A nanobody against a bacterial glutaredoxin domain

The target was a bacterial glutaredoxin domain-containing protein, and the sequence used may represent only one domain of it.

Target sequence: MQIMELYFYEDCEYSQIVIHTISKLKILDKITFKDIRLNPDYAKELEDLTGNITVPCLLKEEGFIKEAKEIRKYLVSNFL

The site spanned a helical surface bearing Glu13, Gln16, Ile19, Ser23, Lys24 and Leu28, neighbouring strands bearing Phe8 and Phe33, and a loop containing Glu10 and Asp11. It thus presented a hydrophobic patch bordered by polar and charged groups.

The binder was a nanobody with this starting sequence: EVQLVESGGGLVQPGRSLTLSCAASGFTFSVLGAGWYRQAPGKQRELVAAIGTRGTEYADSVKGRFTISRDNAKNSIYLQMNSLRPEDTALYYCALVVDFRRAYDVEDIAYWGQGTQVTVSS

Here is the predicted structure of the unmutated complex.
């Protein structure tokens, strides 16, 4: 079972598109949620790993995906 | 597997208090919201209270009487129900509220508990 990390903040509409998809796919237990506005250490992690603090960002073993539409496409393709 | 298990329902007299609990399992996040919903016979399921990272939201009919709280270490939420009225009689559901701003949109909720009955009657 692969655990993925989603960098987000609650009021981000693009992040909410991804979170809604995760909820509907019933894969909440496969995601570690990292709110970058509640914990600045997560923003620093994201910047160190990806070069910016743009969210949403899905981090998985093979790398990261930014852009809500691409994250959704990946999740649907792999968990639907 | 994400599961939500409610407890604490029962039959109580008007004016009394009751505490509902909901324990969650199968997920490791602490930053998403949760809420309590209720469905009276013949009625639509409605928001009672929600708790998110920025605060709480209450239905007007329960403000000042009900309090939602969360214990992240126990992965649980609670509903303290004071000054209960016959109109509070309903099946009470725990739910994950992944978008706190959409807590009133019952159709957006994907994770529900089984419900616990609260009956307020003499």
């Amino acid at each position: 079972m692969q655990i993925m990390e989603l960098y987000f903040y609650e009021d981000c509409e693009y992040s909410q598109i991804v979170i809604h998809t995760i909820s509907k796919l019933k894969i909440l237990d496969k995601i570690t949620f990292k709110d970058i506005r509640l914990n600045p250490d997560y923003a620093k992690e994201l910047e160190d790993l990806t070069g910016n603090i743009t969210v949403p960002c899905l981090l998985k073993e093979e790398g990261f995906i930014k852009e809500a539409k691409e994250i959704r496409k990946y999740l649907v393709s792999n968990f639907l | 597997e994400v599961q939500l298990v409610e407890s604490g329902g029962g039959l109580v007299q008007p004016g009394r208090s009751l505490t509902l609990s909901c324990a969650a399992s199968g997920f490791t996040f602490s930053v998403l919201g949760a809420g309590w919903y209720r469905q009276a016979p013949g009625k639509q399921r409605e928001l009672v209270a929600a708790i998110g990272t920025r605060g709480t939201e209450y239905a007007d009919s329960v403000k000042g009487r009900f309090t939602i709280s969360r214990d992240n270490a126990k992965n649980s939420i609670y509903l303290q129900m004071n000054s209960l009225r016959p109109e509070d009689t309903a099946l009470y559901y725990c739910a994950l509220v992944v978008d706190f701003r959409r807590a009133y949109d019952v159709e957006d909720i994907a994770y529900w508990g089984q419900g616990t009955q609260v009956t307020v009657s003499s």

Residues are numbered sequentially along each chain, without an antibody numbering scheme. Of the nanobody's binding loops, CDR1 lay against the hydrophobic patch, CDR2 met the acidic loop, and CDR3 ran along the helical surface. All structures and effects on binding were computed rather than measured. At each step, a script made one or more changes to the best design so far, called the template.

1. Binder Phe27 was changed to Tyr, Thr53 to Leu and Arg102 to Tyr. Phe27 in CDR1 had rested on target Leu28, Thr53 in CDR2 had hydrogen-bonded to target Glu10 and touched Leu38, and Arg102 in CDR3 had no regular partner. The combination was predicted to be deleterious and was discarded. Tyr27 still met target Leu28 and Tyr102 reached His20, but Leu53 only leaned against Glu10. Binder Arg54 lost its salt bridge to target Asp11, and binder Val98 left target Ser23. Weaker polar pairing at the acidic loop may have contributed, although no change was isolated.

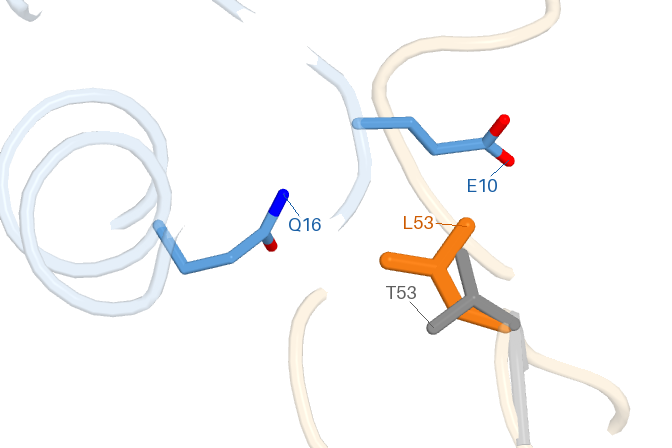
Thr53 to Leu near target Glu10 and Gln16, with the old binder laid onto the new pose, the old side chain gray, the new one orange and target residues blue. In every panel, a dashed line is a polar contact in that particular model; the text counts only contacts that most of the models share.

2. Val31, a CDR1 residue lying against target Phe33, was changed to Ile. The predicted effect was neutral, and the template stayed as it was. Ile31 met the same ring, and its extra carbon found no new partner.

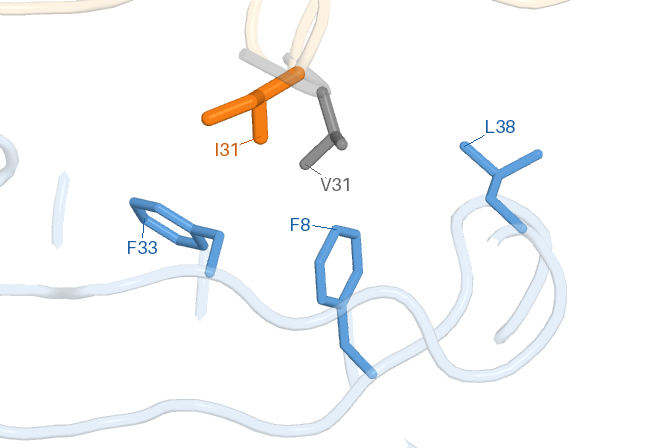
Val31 to Ile beside target Phe8, Phe33 and Leu38.

3. In CDR3, Phe100 was changed to His, Arg101 to His and Tyr111 to Leu. Phe100 had grazed target Glu10, Arg101 had formed a salt bridge with target Glu13, and Tyr111 had covered target Ser23, Lys26 and Leu28. Predicted to be deleterious, the set was dropped. The new side chains made only glancing contacts, and backbone hydrogen bonds to target Lys26 and Asp29 disappeared, although binder Val2 and Leu96 settled against target Leu28. Losing the salt bridge and the broad tyrosine ring plausibly outweighed those gains.

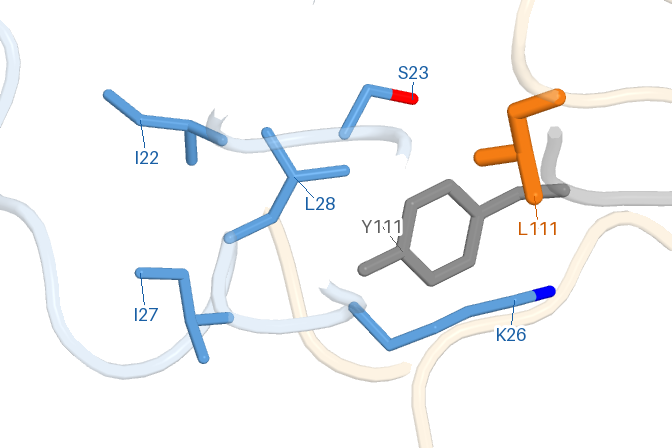
Tyr111 to Leu with target Ile22, Ser23, Lys26, Ile27 and Leu28.

4. Leu96 in CDR3, which brushed target Leu28, was changed to Arg. This was predicted to be strongly deleterious, so leucine remained. The variant could not be placed reliably on the target. A long, charged side chain was probably hard to accommodate beside the hydrophobic patch, however light the original contact had been.

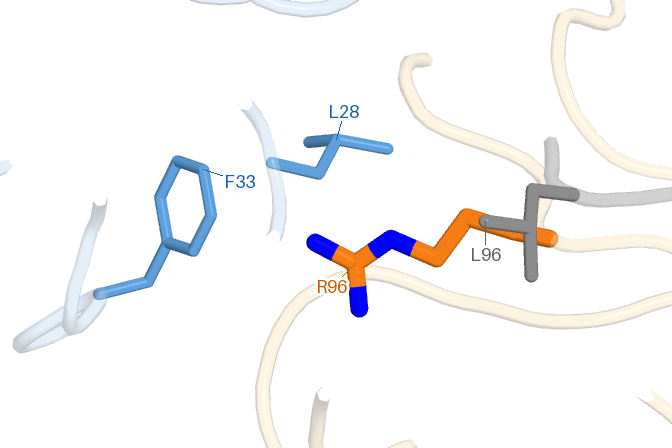
Leu96 to Arg near target Leu28 and Phe33.

5. Leu32 in CDR1 sat against the rings of target Phe8 and Phe33 and was changed to Val. The substitution was predicted to be deleterious and was not kept. No dependable binding arrangement emerged. Valine preserved the hydrophobic character but, being shorter, may have failed to reach the rings.

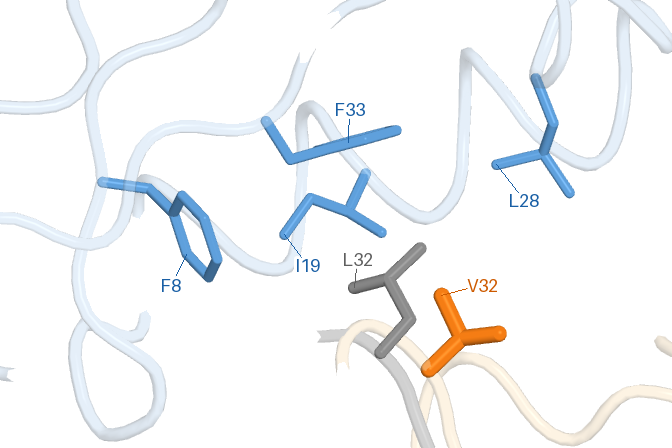
Leu32 to Val facing target Phe8, Ile19, Leu28 and Phe33.

6. Binder Phe27 was changed to Arg, Asp99 to Thr and Asp108 to Glu. The original residues had touched target Leu28, Gln16 and His20, respectively. Together the changes were predicted to be deleterious, and the template was retained. The modelled complex was too uncertain to assign contacts. A charge beside target Leu28 was one possible cause, but the CDR3 changes could also have been responsible.

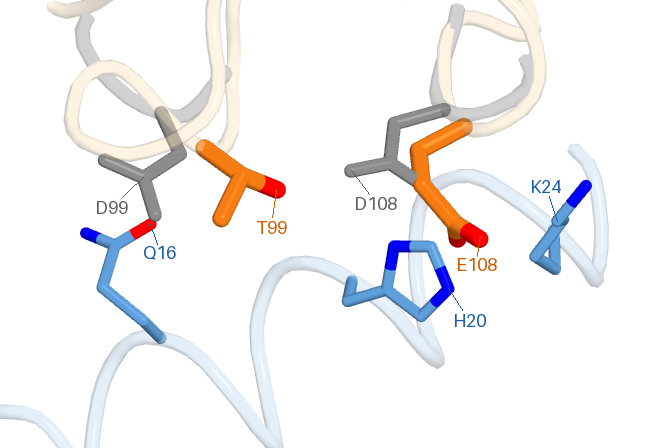
Asp108 to Glu and Asp99 to Thr alongside target Gln16, His20 and Lys24.

7. Binder Leu32, the partner of target Phe8 and Phe33, was changed to Gly. A deleterious effect was predicted, and the variant was set aside. Its position on the target was unresolved. Removing the side chain presumably left hydrophobic surface uncovered and may also have loosened CDR1.

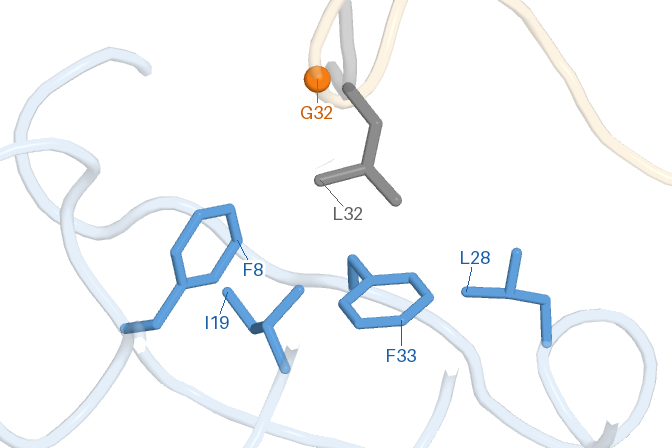
Leu32 to Gly with target Phe8, Ile19, Leu28 and Phe33.

8. The same Leu32, still against target Phe8 and Phe33 in the template, was changed to Ser. Serine was predicted to be strongly deleterious and was rejected. Again the model offered no trustworthy contacts. A small polar side chain would fill little of the space, and its hydroxyl would find poor compensation for lost water among aromatic rings.

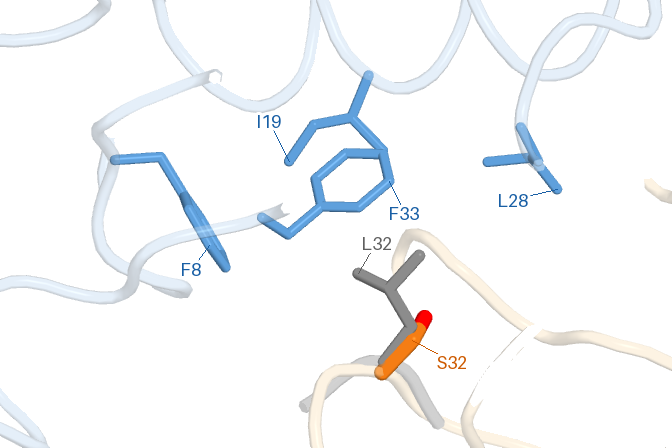
Leu32 to Ser opposite target Phe8, Ile19, Leu28 and Phe33.

9. Binder Val31, in contact with target Phe33, was changed to Trp. The change was predicted to be neutral and was not adopted. The indole spread across target Phe8, Ile19 and Phe33, but binder Leu32 lost contact with target Phe33, as did binder Thr53 with target Leu38. The large ring apparently gained its surface at its neighbours' expense.

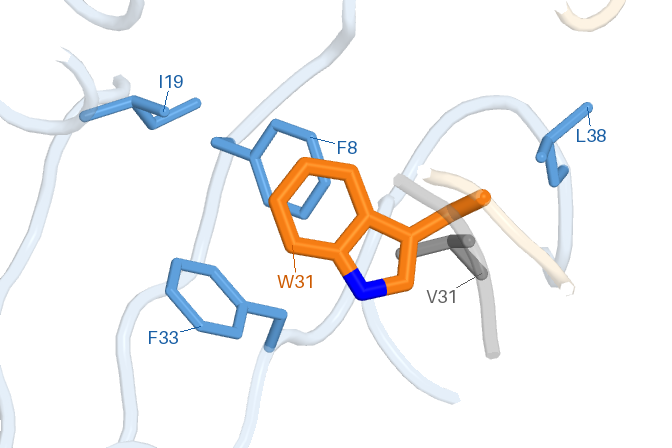
Val31 to Trp among target Phe8, Ile19, Phe33 and Leu38.

10. Thr53 in CDR2, which hydrogen-bonded to target Glu10 and touched Leu38, was changed to Val. With the effect predicted to be neutral, threonine stayed. The similarly shaped valine lay against both target residues without the hydrogen bond. This suggested that the bond was worth little on balance, and that its loss alone was unlikely to explain step 1.

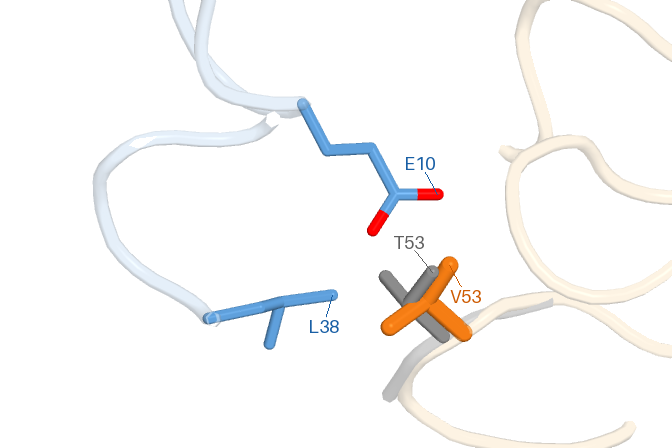
Thr53 to Val beside target Glu10 and Leu38.

11. Ile109 in CDR3 had no persistent contact with the target and was changed to Ala. This was predicted to be deleterious, leaving the template unchanged. Ala109 also lacked a partner, but binder Ala110 lost its backbone hydrogen bond to target Lys26. Binder Val98 and Tyr111 both left target Ser23, with Val98 now meeting target His20. Isoleucine may have supported the loop shape that positioned these residues.

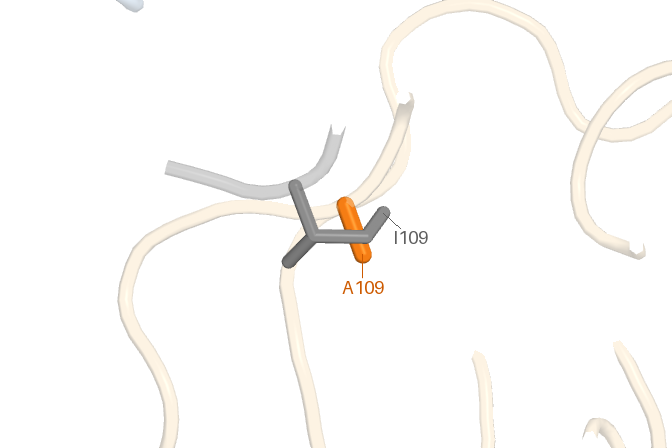
Ile109 to Ala, with no target residue close enough to be drawn.

12. Binder Leu32 was changed to Ile, Asp108 to Ser and Tyr111 to Pro. On the target, Leu32 had met Phe8 and Phe33, Asp108 had met His20, and Tyr111 had met Ser23, Lys26 and Leu28. The set was predicted to be strongly deleterious and was abandoned. No reliable complex was obtained. Proline removed an aromatic ring and could have distorted the backbone, but its effect could not be separated from the others.

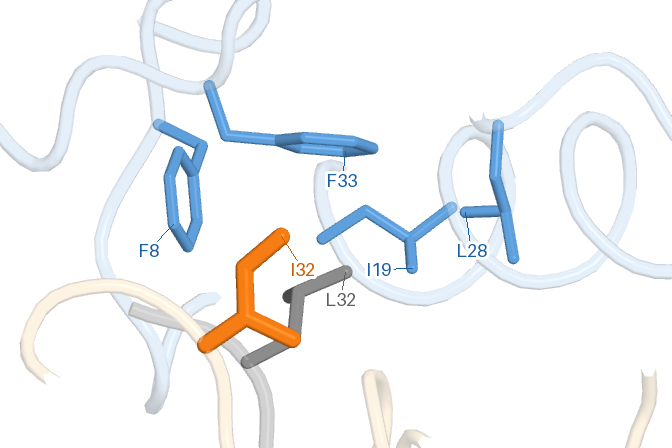
Leu32 to Ile near target Phe8, Ile19, Leu28 and Phe33.

13. Binder Leu32 was changed to Met, Arg54 to Thr and Arg101 to Met. Leu32 had contacted target Phe8 and Phe33, while the arginines had paired with target Asp11 and Glu13, respectively. The predicted effect was deleterious, and none of the changes was kept. Met32 lay against target Ile19 and Phe33, Thr54 only skimmed Glu10, and Met101 had no lasting partner. The lost salt bridges offered a likely explanation, though Met32 may have contributed.

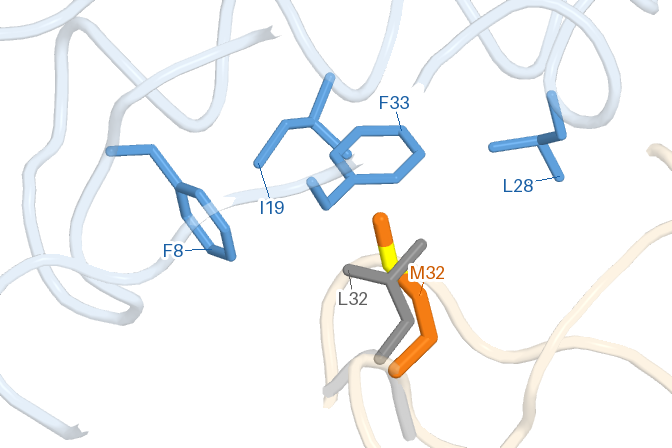
Leu32 to Met with target Phe8, Ile19, Leu28 and Phe33.

14. Binder Leu32, resting on target Phe8 and Phe33, was changed to Phe. The change was predicted to be beneficial, and this variant became the template. Phe32 contacted target Ile19, Leu28 and Phe33, while binder Thr53 lost its contact with target Leu38. The larger ring probably filled the hydrophobic space between helix and strand more completely, a reading consistent with the poorer predictions for Val, Gly and Ser.

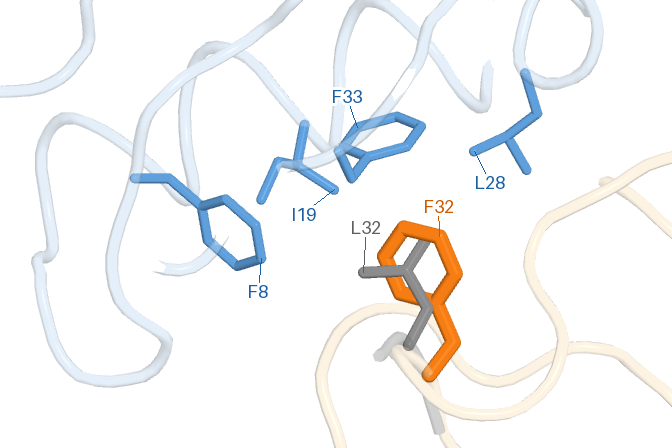
Leu32 to Phe facing target Phe8, Ile19, Leu28 and Phe33.

15. Binder Arg54 was changed to Lys, Arg101 to Gly and Tyr111 to Met. In this template, Arg54 formed salt bridges with target Glu10 and Asp11, and Arg101 with target Glu13. Tyr111 lay over target Ser23, Lys26 and Leu28 and hydrogen-bonded to the backbone of Ile27 and Leu28. A strongly deleterious effect was predicted, so the template stood. The new contacts could not be established. Lysine preserved a charge, but glycine could not replace a salt bridge, nor methionine the tyrosine ring and hydroxyl, so several losses may have combined.

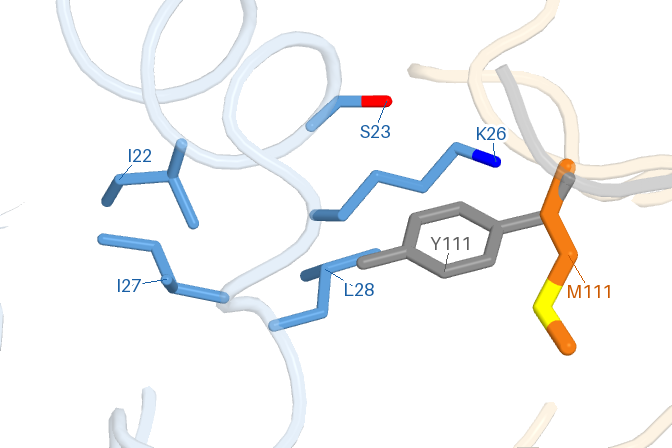
Tyr111 to Met near target Ile22, Ser23, Lys26, Ile27 and Leu28, with the variant laid onto the earlier design's pose.

16. Ala103 in CDR3, which had no regular target partner, was changed to Val. This was predicted to be neutral, and the template was left alone. Val103 likewise made no sustained contact, so its added bulk probably lay outside the interface.

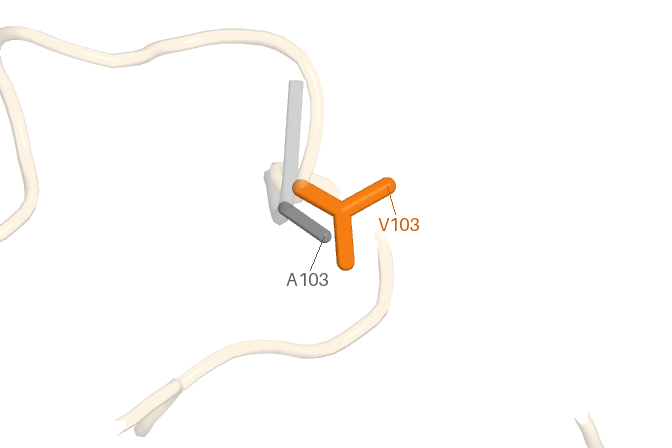
Ala103 to Val, with no target residue near enough to appear.

17. In CDR3, Val98 was changed to Thr, Ala103 to Val and Ala110 to Asp. Val98 had touched target Ile19 and Ser23, Ala103 had no partner, and Ala110 had touched target Lys24 and made a backbone hydrogen bond to Lys26. Predicted to be beneficial, the set was carried into the template. Thr98 stayed on target Ile19 and made a backbone hydrogen bond to Gln16. Asp110 kept alanine's contacts and added a salt bridge to target Lys24 and a hydrogen bond to Ser23. Meanwhile, binder Asp108 left target His20, and binder Tyr111 lost its bond to target Ile27. The new polar pairing along the helix probably outweighed these losses. Val103 remained without a partner and had been neutral alone, but the contributions of Thr98 and Asp110 were not separated.

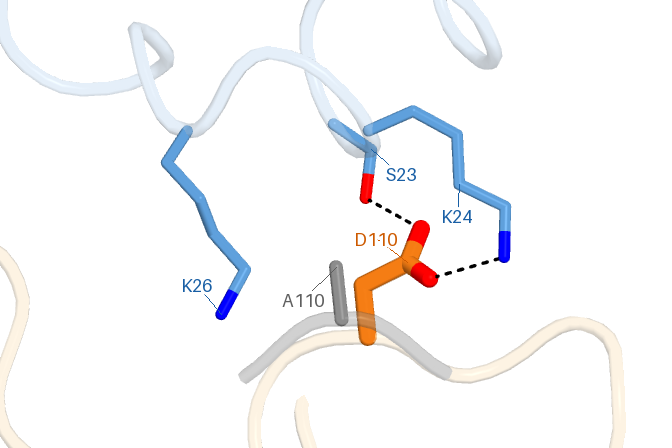
Ala110 to Asp beside target Ser23, Lys24 and Lys26.

18. Binder Leu96, in light contact with target Leu28, was changed to Tyr. The replacement was predicted to be deleterious and was not retained. Tyr96 made no stable contact with the target. Taken with step 4, this suggested that the position suited a moderately sized aliphatic side chain better than a larger, more polar one.

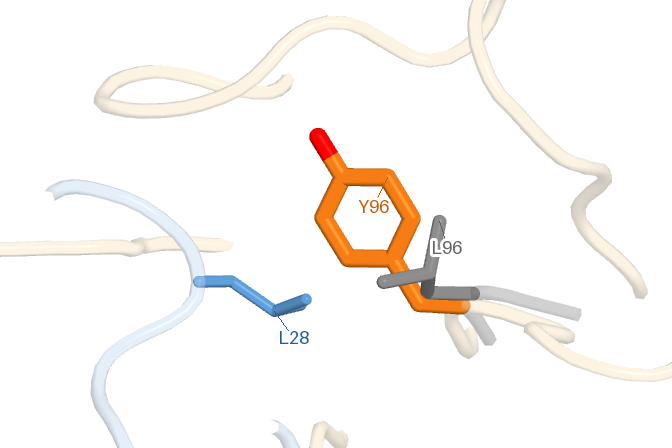
Leu96 to Tyr near target Leu28.

19. Ala34 in CDR1, without a persistent target contact, was changed to Met. A beneficial effect was predicted, and the variant became the template. Met34 had no target partner either, but binder Thr28 now lay against target Phe33 and hydrogen-bonded to its backbone, while binder Val31 left that residue. Binder Phe32, whose contacts varied between templates, exchanged target Phe8 for Leu28. Methionine may have altered packing within the nanobody and so repositioned CDR1, although the contacts did not establish this.

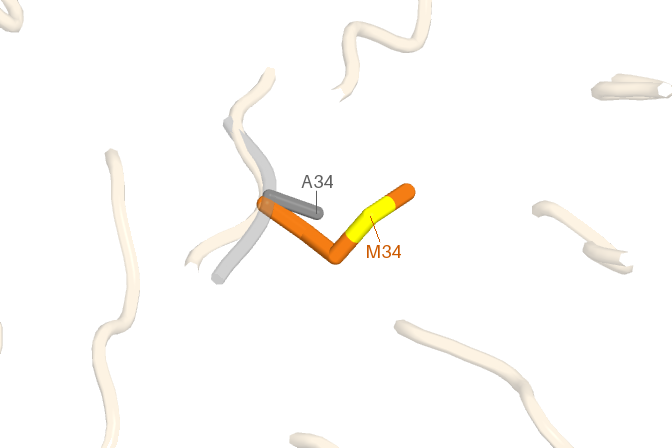
Ala34 to Met, with no target residue within drawing distance.

The best design was the product of step 19, carrying Leu32 to Phe, Ala34 to Met, Val98 to Thr, Ala103 to Val and Ala110 to Asp. Together these changes were predicted to be strongly beneficial relative to the start, and the interface was modelled with confidence.

Final sequence: EVQLVESGGGLVQPGRSLTLSCAASGFTFSVFGMGWYRQAPGKQRELVAAIGTRGTEYADSVKGRFTISRDNAKNSIYLQMNSLRPEDTALYYCALVTDFRRVYDVEDIDYWGQGTQVTVSS

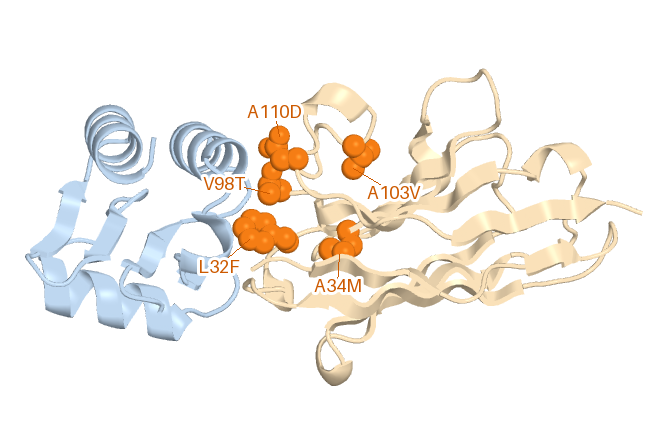
The whole final complex, with the target pale blue, the binder pale orange and side chains that differ from the start shown as orange spheres.

Against this target, the predictions favored a large hydrophobic side chain at binder position 32, with Phe the best tried, covering target Ile19, Leu28 and Phe33. Binder Leu96 and Tyr111 also enclosed target Leu28, and binder Thr28 engaged target Phe33. Around this patch, the favored design matched the target's polar groups: Asp110 paired with target Ser23 and Lys24, Thr98 with target Gln16 through a backbone hydrogen bond, and Arg101 with target Glu13. The evidence for positions 98, 101, 110 and 111 came only from combined changes. Behind the interface, Met34 and Ile109 were each preferred to alanine, probably as supports for the loops, while positions 31, 53 and 103 tolerated the hydrophobic replacements tried singly. The predictions disfavored small or polar residues at position 32, Arg or Tyr at 96, truncation at 109, and combinations that removed Arg101 or Tyr111.